# Editing a minibinder against a Methylococcaceae phosphatase

A tryptophan on a surface loop is the landmark of this site, offering a broad ring close to a tyrosine and several lysines and arginines. The target is a low molecular weight protein-tyrosine-phosphatase from Methylococcaceae, and the binder is a 68-residue minibinder. All structures and binding effects here are computed and would need confirming by experiment.

Target sequence: MDKRILIVCVGNICRSPMGEALWNHRRMEFEVSTSAVSAGLAATADRSIHPITRHLLLEKGIDVPEQRSRPLELAMLREADLVLVMETWHKAKVQRLAPFLRGRVYTLGHWQGYEIPDPYNASEAMFRSVFQLIDRGVCEWLRKLNGIGSF

Starting binder: QNTEGMSPAGRRRLRQYDARENLIRELRASGGYTEEDVESLAEALFGMTEEEHQERLENDPEVRRARQ

The binder's first helix lays L23, E26 and L27 against that tryptophan, target W111, while its second helix runs past target R102 and R104. Each mutant is built on the best design so far, called the reference, and compared with it.

## S40T/E43L/L45Y

All three edits fall in helix 2, where S40 grazes target R104, E43 has no lasting contact and L45 rests against target F151. The mutant is predicted to destabilize the complex severely and cannot be placed reliably on the target. Tyrosine may be too large and polar for the leucine's spot, though any of the edits could be responsible.

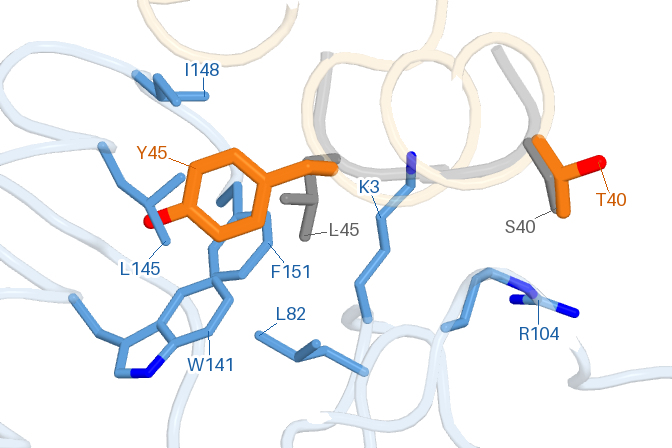
L45Y and S40T overlaid on the earlier pose near target R104, L145, I148 and F151, with old side chains gray, new ones orange and target residues blue. Each close-up shows one of several predicted models, with close polar atoms joined by dashes; the description keeps to bonds found in a majority of the models.

## D18N/S30E

In helix 1, D18 makes no steady contact and S30 hydrogen-bonds to target H110. Predicted binding is stronger, and the mutant becomes the reference. N18 stays off the target, while E30 keeps the hydrogen bond, perhaps with a carboxylate as a better partner for histidine. Binder A44 also gains contact with target D81, and binder Y33 loses target K91 and H110. Neither edit can be credited alone.

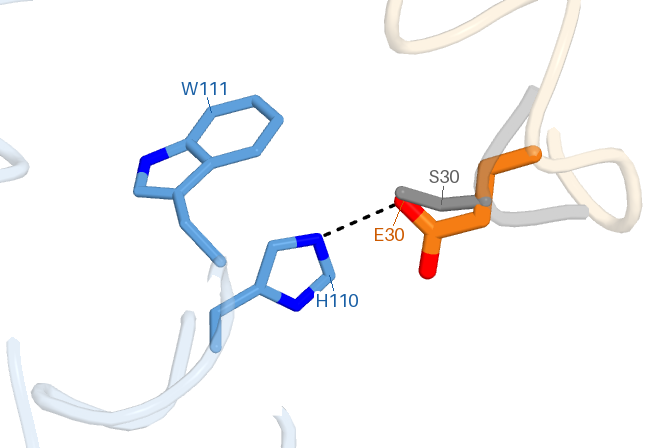
S30E beside target H110 and W111.

## D37Y/A44K

D37 in helix 2 lies against target R102 and G103 and forms a salt bridge with the arginine; A44 touches target D81. This pair comes out far behind in the prediction, with no dependable bound arrangement. Both replacements add bulk, and the lysine may also be repelled by nearby target K3 and R104.

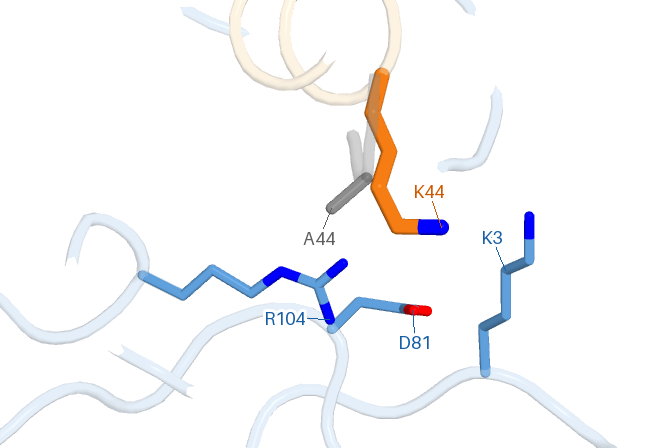
A44K with target K3, D81 and R104.

## E30H/S40D

E30 holds the hydrogen bond to target H110, and S40 only brushes target R102 and R104. The mutant is predicted to stabilize the complex and takes over as the reference. H30 trades the hydrogen bond for contact with H110 and W111, and D40 forms a salt bridge with R104. Binder Y33 gains a hydrogen bond to target Q95 and contacts with R102 and G103, while binder L45 leaves target L82. An acid facing arginines is a plausible source of the gain, although it is not isolated.

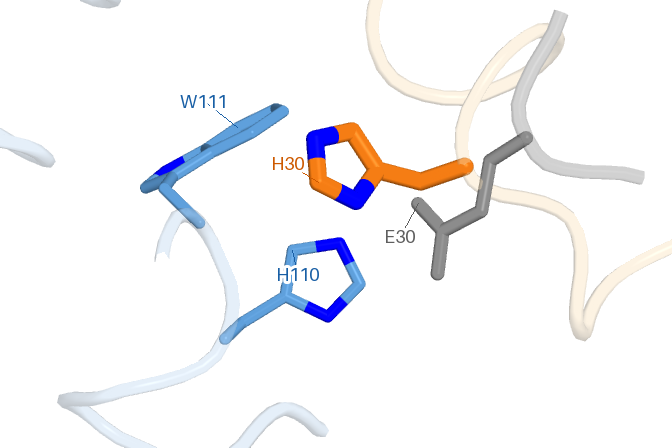
E30H next to target H110 and W111.

## E35D/D37E/D40S

Along helix 2, E35 has no stable partner, D37 pairs with target R102 and D40 with target R104. Predicted binding is weaker. D35 remains unengaged and E37 keeps the R102 bridge, but S40 hardly reaches either arginine. The lost charge pair probably costs something, and the longer acid at 37 may too.

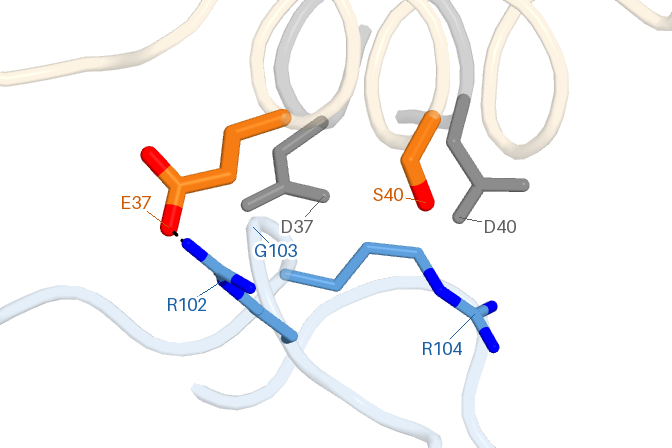
D37E and D40S facing target R102, G103 and R104.

## E26M/D37S

E26 in helix 1 lies along target W111 and K144, forming a salt bridge with the lysine, and D37 bridges to target R102. Predicted binding is much weaker, and the binder's position becomes uncertain. Neither replacement is charged, so removing a salt bridge from each helix at once is a possible cause.

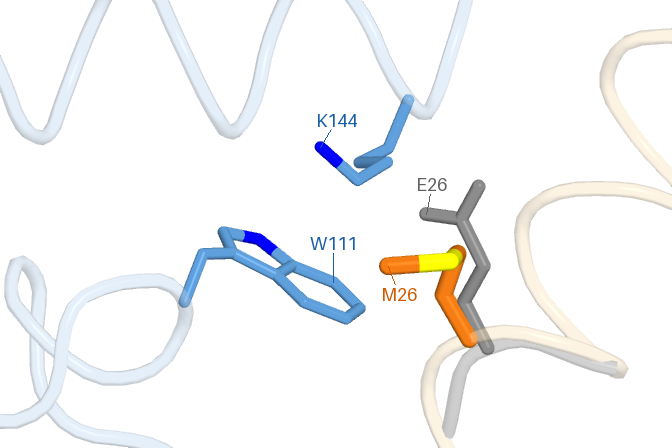
E26M at target W111 and K144.

## R15Y/L27F/H30W

In helix 1, R15 pairs with target E31, L27 sits against target Y106 and W111, and H30 touches target H110 and W111. The mutant falls far behind in the prediction and yields no trustworthy complex. Two larger rings may crowd the surface around W111, and tyrosine cannot replace the arginine's charge.

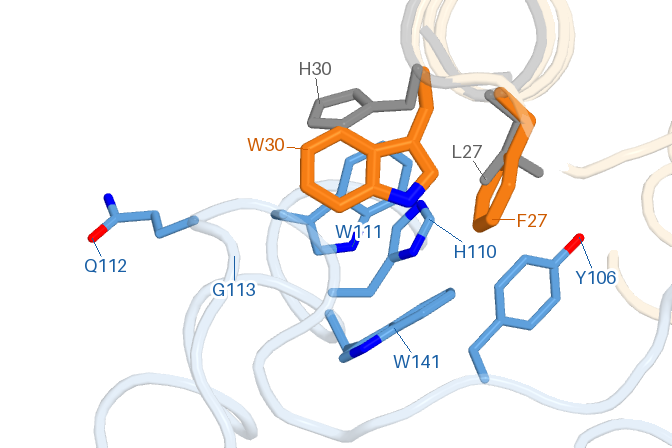
H30W and L27F overlaid on the earlier pose, near target Y106, H110 and W111.

## L27R/D37P

L27 contacts target Y106 and W111, and D37 pairs with target R102. These edits are predicted to destabilize the complex greatly, leaving no clear binding mode. Arginine brings charge into a hydrophobic contact, and proline, lacking a backbone NH, may distort helix 2. Either could be enough.

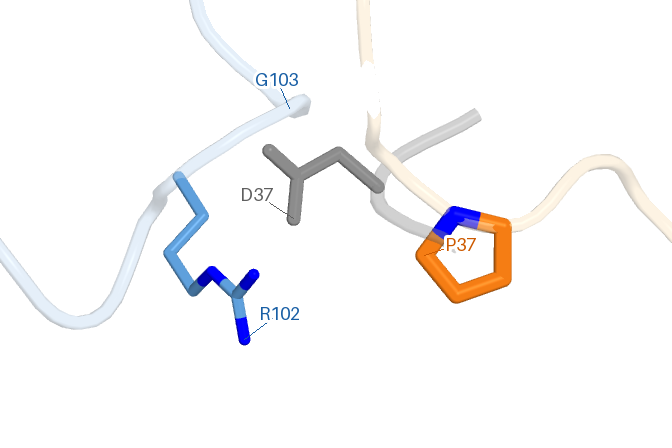
D37P superimposed on the earlier pose by target R102 and G103.

## H30L/L45D

H30 leans on target H110 and W111, while L45 now touches target L145. Predicted binding drops sharply, and the model settles on no reliable placement. Aspartate at 45 would face nonpolar side chains and lie near target D81, a likely penalty. Leucine's share at 30 is unknown.

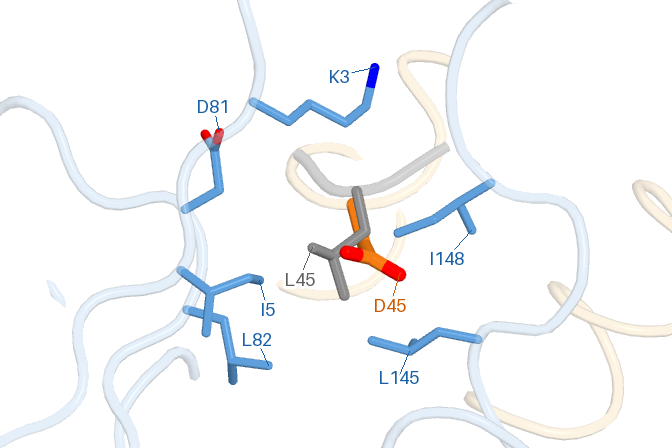
L45D overlaid on the earlier pose among target D81, L82, L145 and I148.

## E26M/G47W

E26 contacts target W111 and bridges to K144, whereas G47, in the loop after helix 2, skims target K3. The mutant comes out well behind in the prediction, by a large margin and without a credible docked structure. Both mutants carrying E26M fare this way, which suggests the acid matters. Still, replacing a flexible glycine with tryptophan could be damaging by itself.

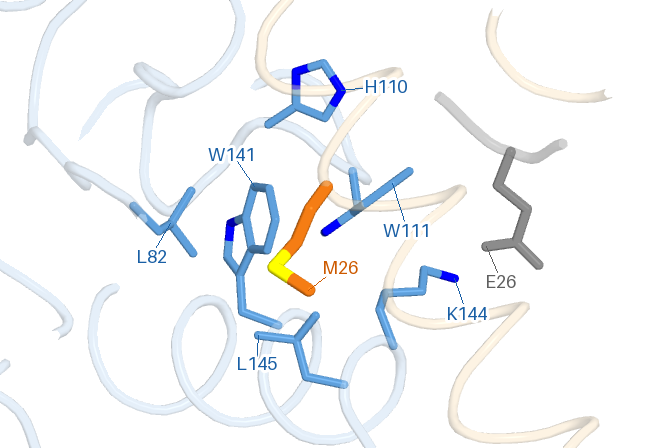
E26M laid onto the earlier pose near target W111, K144 and L145.

## L23R/L27A/A44N

L23 and L27 both cover target W111, with L27 also reaching Y106, and A44 meets target D81. Predicted binding is far weaker, and the complex is poorly defined. Making one leucine charged and shortening the other probably strips the tryptophan of its hydrophobic cover. The effect of A44N cannot be separated out.

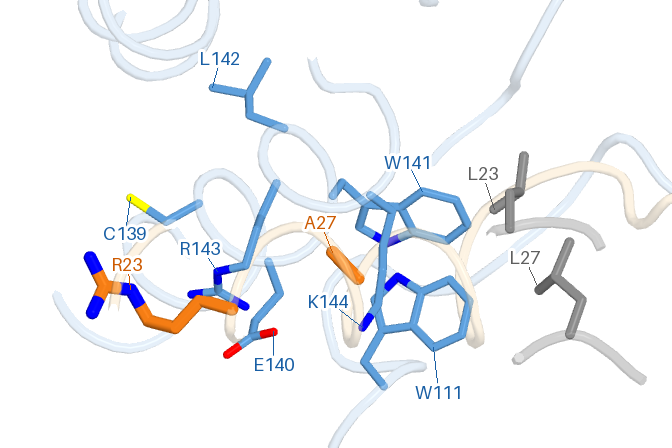
L27A and L23R overlaid on the earlier pose around target W111 and K144.

## Q16R/E26D/G32E

Q16 in helix 1 touches target G147 and hydrogen-bonds to its backbone, E26 contacts target W111 and K144, and G32 in the connecting loop has no steady partner. The mutant comes out ahead in the prediction and is the new reference. R16 stays against G147 without the hydrogen bond, and the shorter D26 retains both the W111 contact and the K144 salt bridge. E32 adds a salt bridge to target K91. That new pair may explain the gain, but the three edits are only tested together.

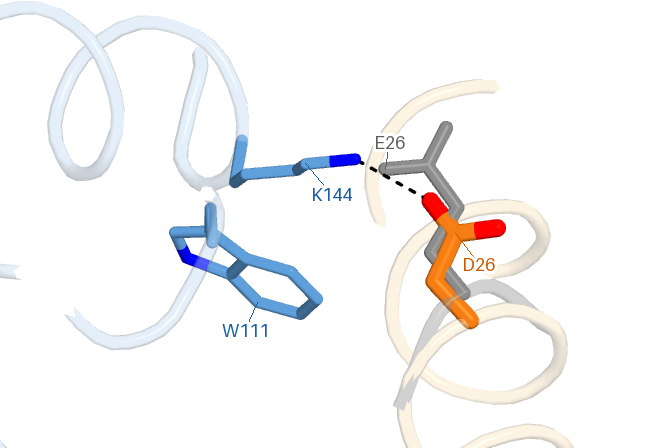
E26D with target W111 and K144.

## H30E

In this reference, H30 rests against target H110. Returning to glutamate is predicted to stabilize the complex, and the edit is carried forward. E30 both touches and hydrogen-bonds to H110, and binder D40 gains a salt bridge to target R102. As a lone edit, this shows glutamate is preferred to histidine here, possibly because of the hydrogen bond. It also suggests that the earlier E30H/S40D gain came from D40.

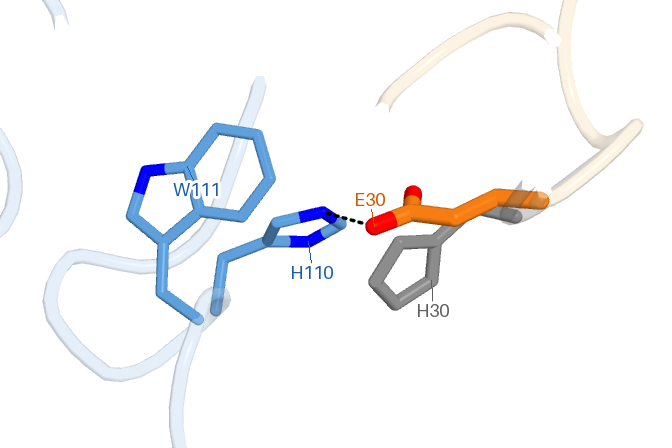
H30E alongside target H110 and W111.

## D37N

D37 lies against target R102 and forms a salt bridge with it. Predicted binding is essentially unchanged, so the reference stays. N37 keeps the contact without the charge pair, binder D40 loses its bridges to R102 and R104, and binder R16 gains a hydrogen bond to the backbone of target G149. The contacts do not readily explain so little change. Asparagine's similar shape suggests that fit matters more than charge at 37.

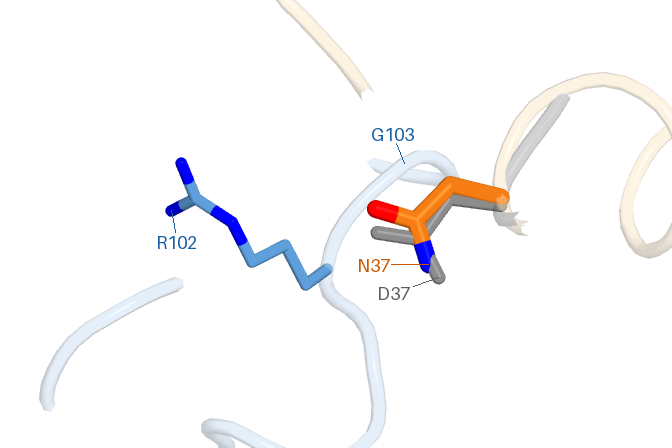
D37N by target R102 and G103.

## D37E

The starting point is again D37, touching and charge-paired with target R102. This edit is predicted to destabilize the complex. E37 keeps the salt bridge but loses the close packing, and binder D40 loses R102, although binder Y33 gains a hydrogen bond to target K91. The extra methylene seems to disturb the fit around the arginine, so D37E may also have contributed to the E35D/D37E/D40S loss.

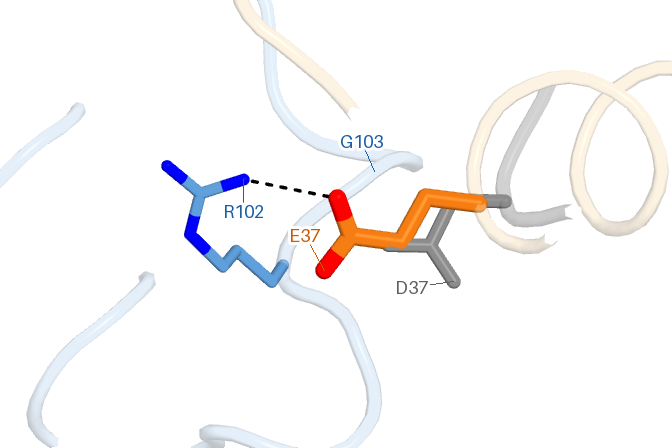
D37E near target R102 and G103.

## L27H/F46E

L27 sits on target Y106 and W111, and F46 in helix 2 lies against target L145 and I148. The mutant trails far behind in the prediction, with no reliable position on the target. Both edits put polar groups into hydrophobic contacts, which probably costs packing and water exclusion.

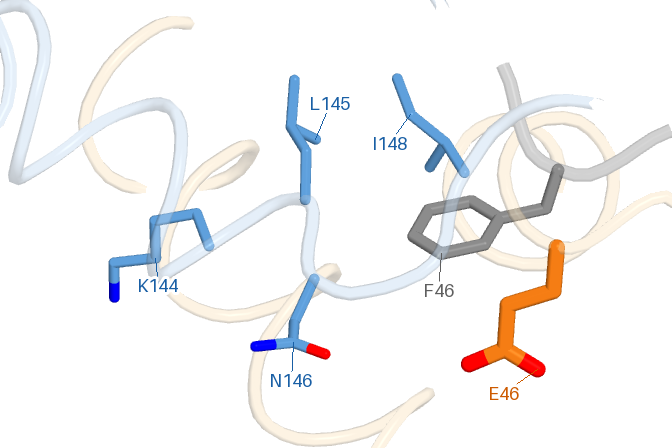
F46E overlaid on the earlier pose near target K144, L145 and I148.

## The resulting design

The best design is the H30E mutant, which differs from the start by Q16R/D18N/E26D/S30E/G32E/S40D. Its predicted binding is much stronger than the starting binder's, and its interface is modelled with confidence.

Final binder: QNTEGMSPAGRRRLRRYNARENLIRDLRAEGEYTEEDVEDLAEALFGMTEEEHQERLENDPEVRRARQ

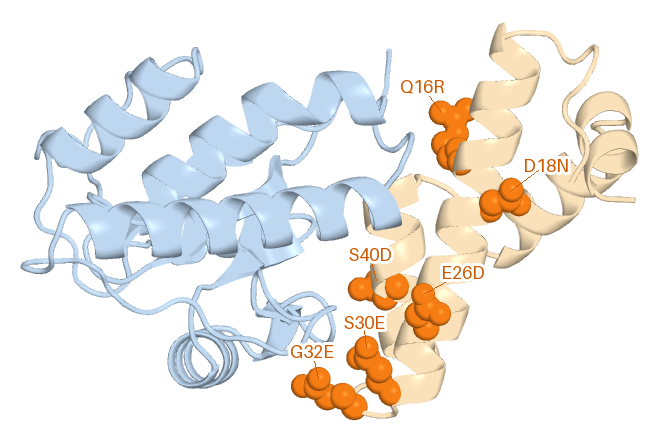
The whole final complex, with the target pale blue, the binder pale orange and side chains that differ from the start as orange spheres.

## What this target wants

The predictions favor hydrophobic contacts flanked by acids. Binder L23 and L27 cover target W111, binder Y33 and L41 join L27 at target Y106, and binder L45 and F46 meet target L145 and I148. Around them, binder D26 pairs with target K144, E32 with K91, and D40 with R102 and R104. Binder R15 supplies the opposite charge for target E31.

The clearest preferences come from single edits. Position 30 favors glutamate over histidine for target H110, and position 37 favors a short aspartate or asparagine over glutamate against target R102.

The predictions argue against removing the acid at 26 or 40, enlarging A44, and replacing the leucines at 23, 27 and 45 or the phenylalanine at 46, whether with polar residues or bigger rings. These warnings come from combined edits, so each individual position is less certain than the overall pattern.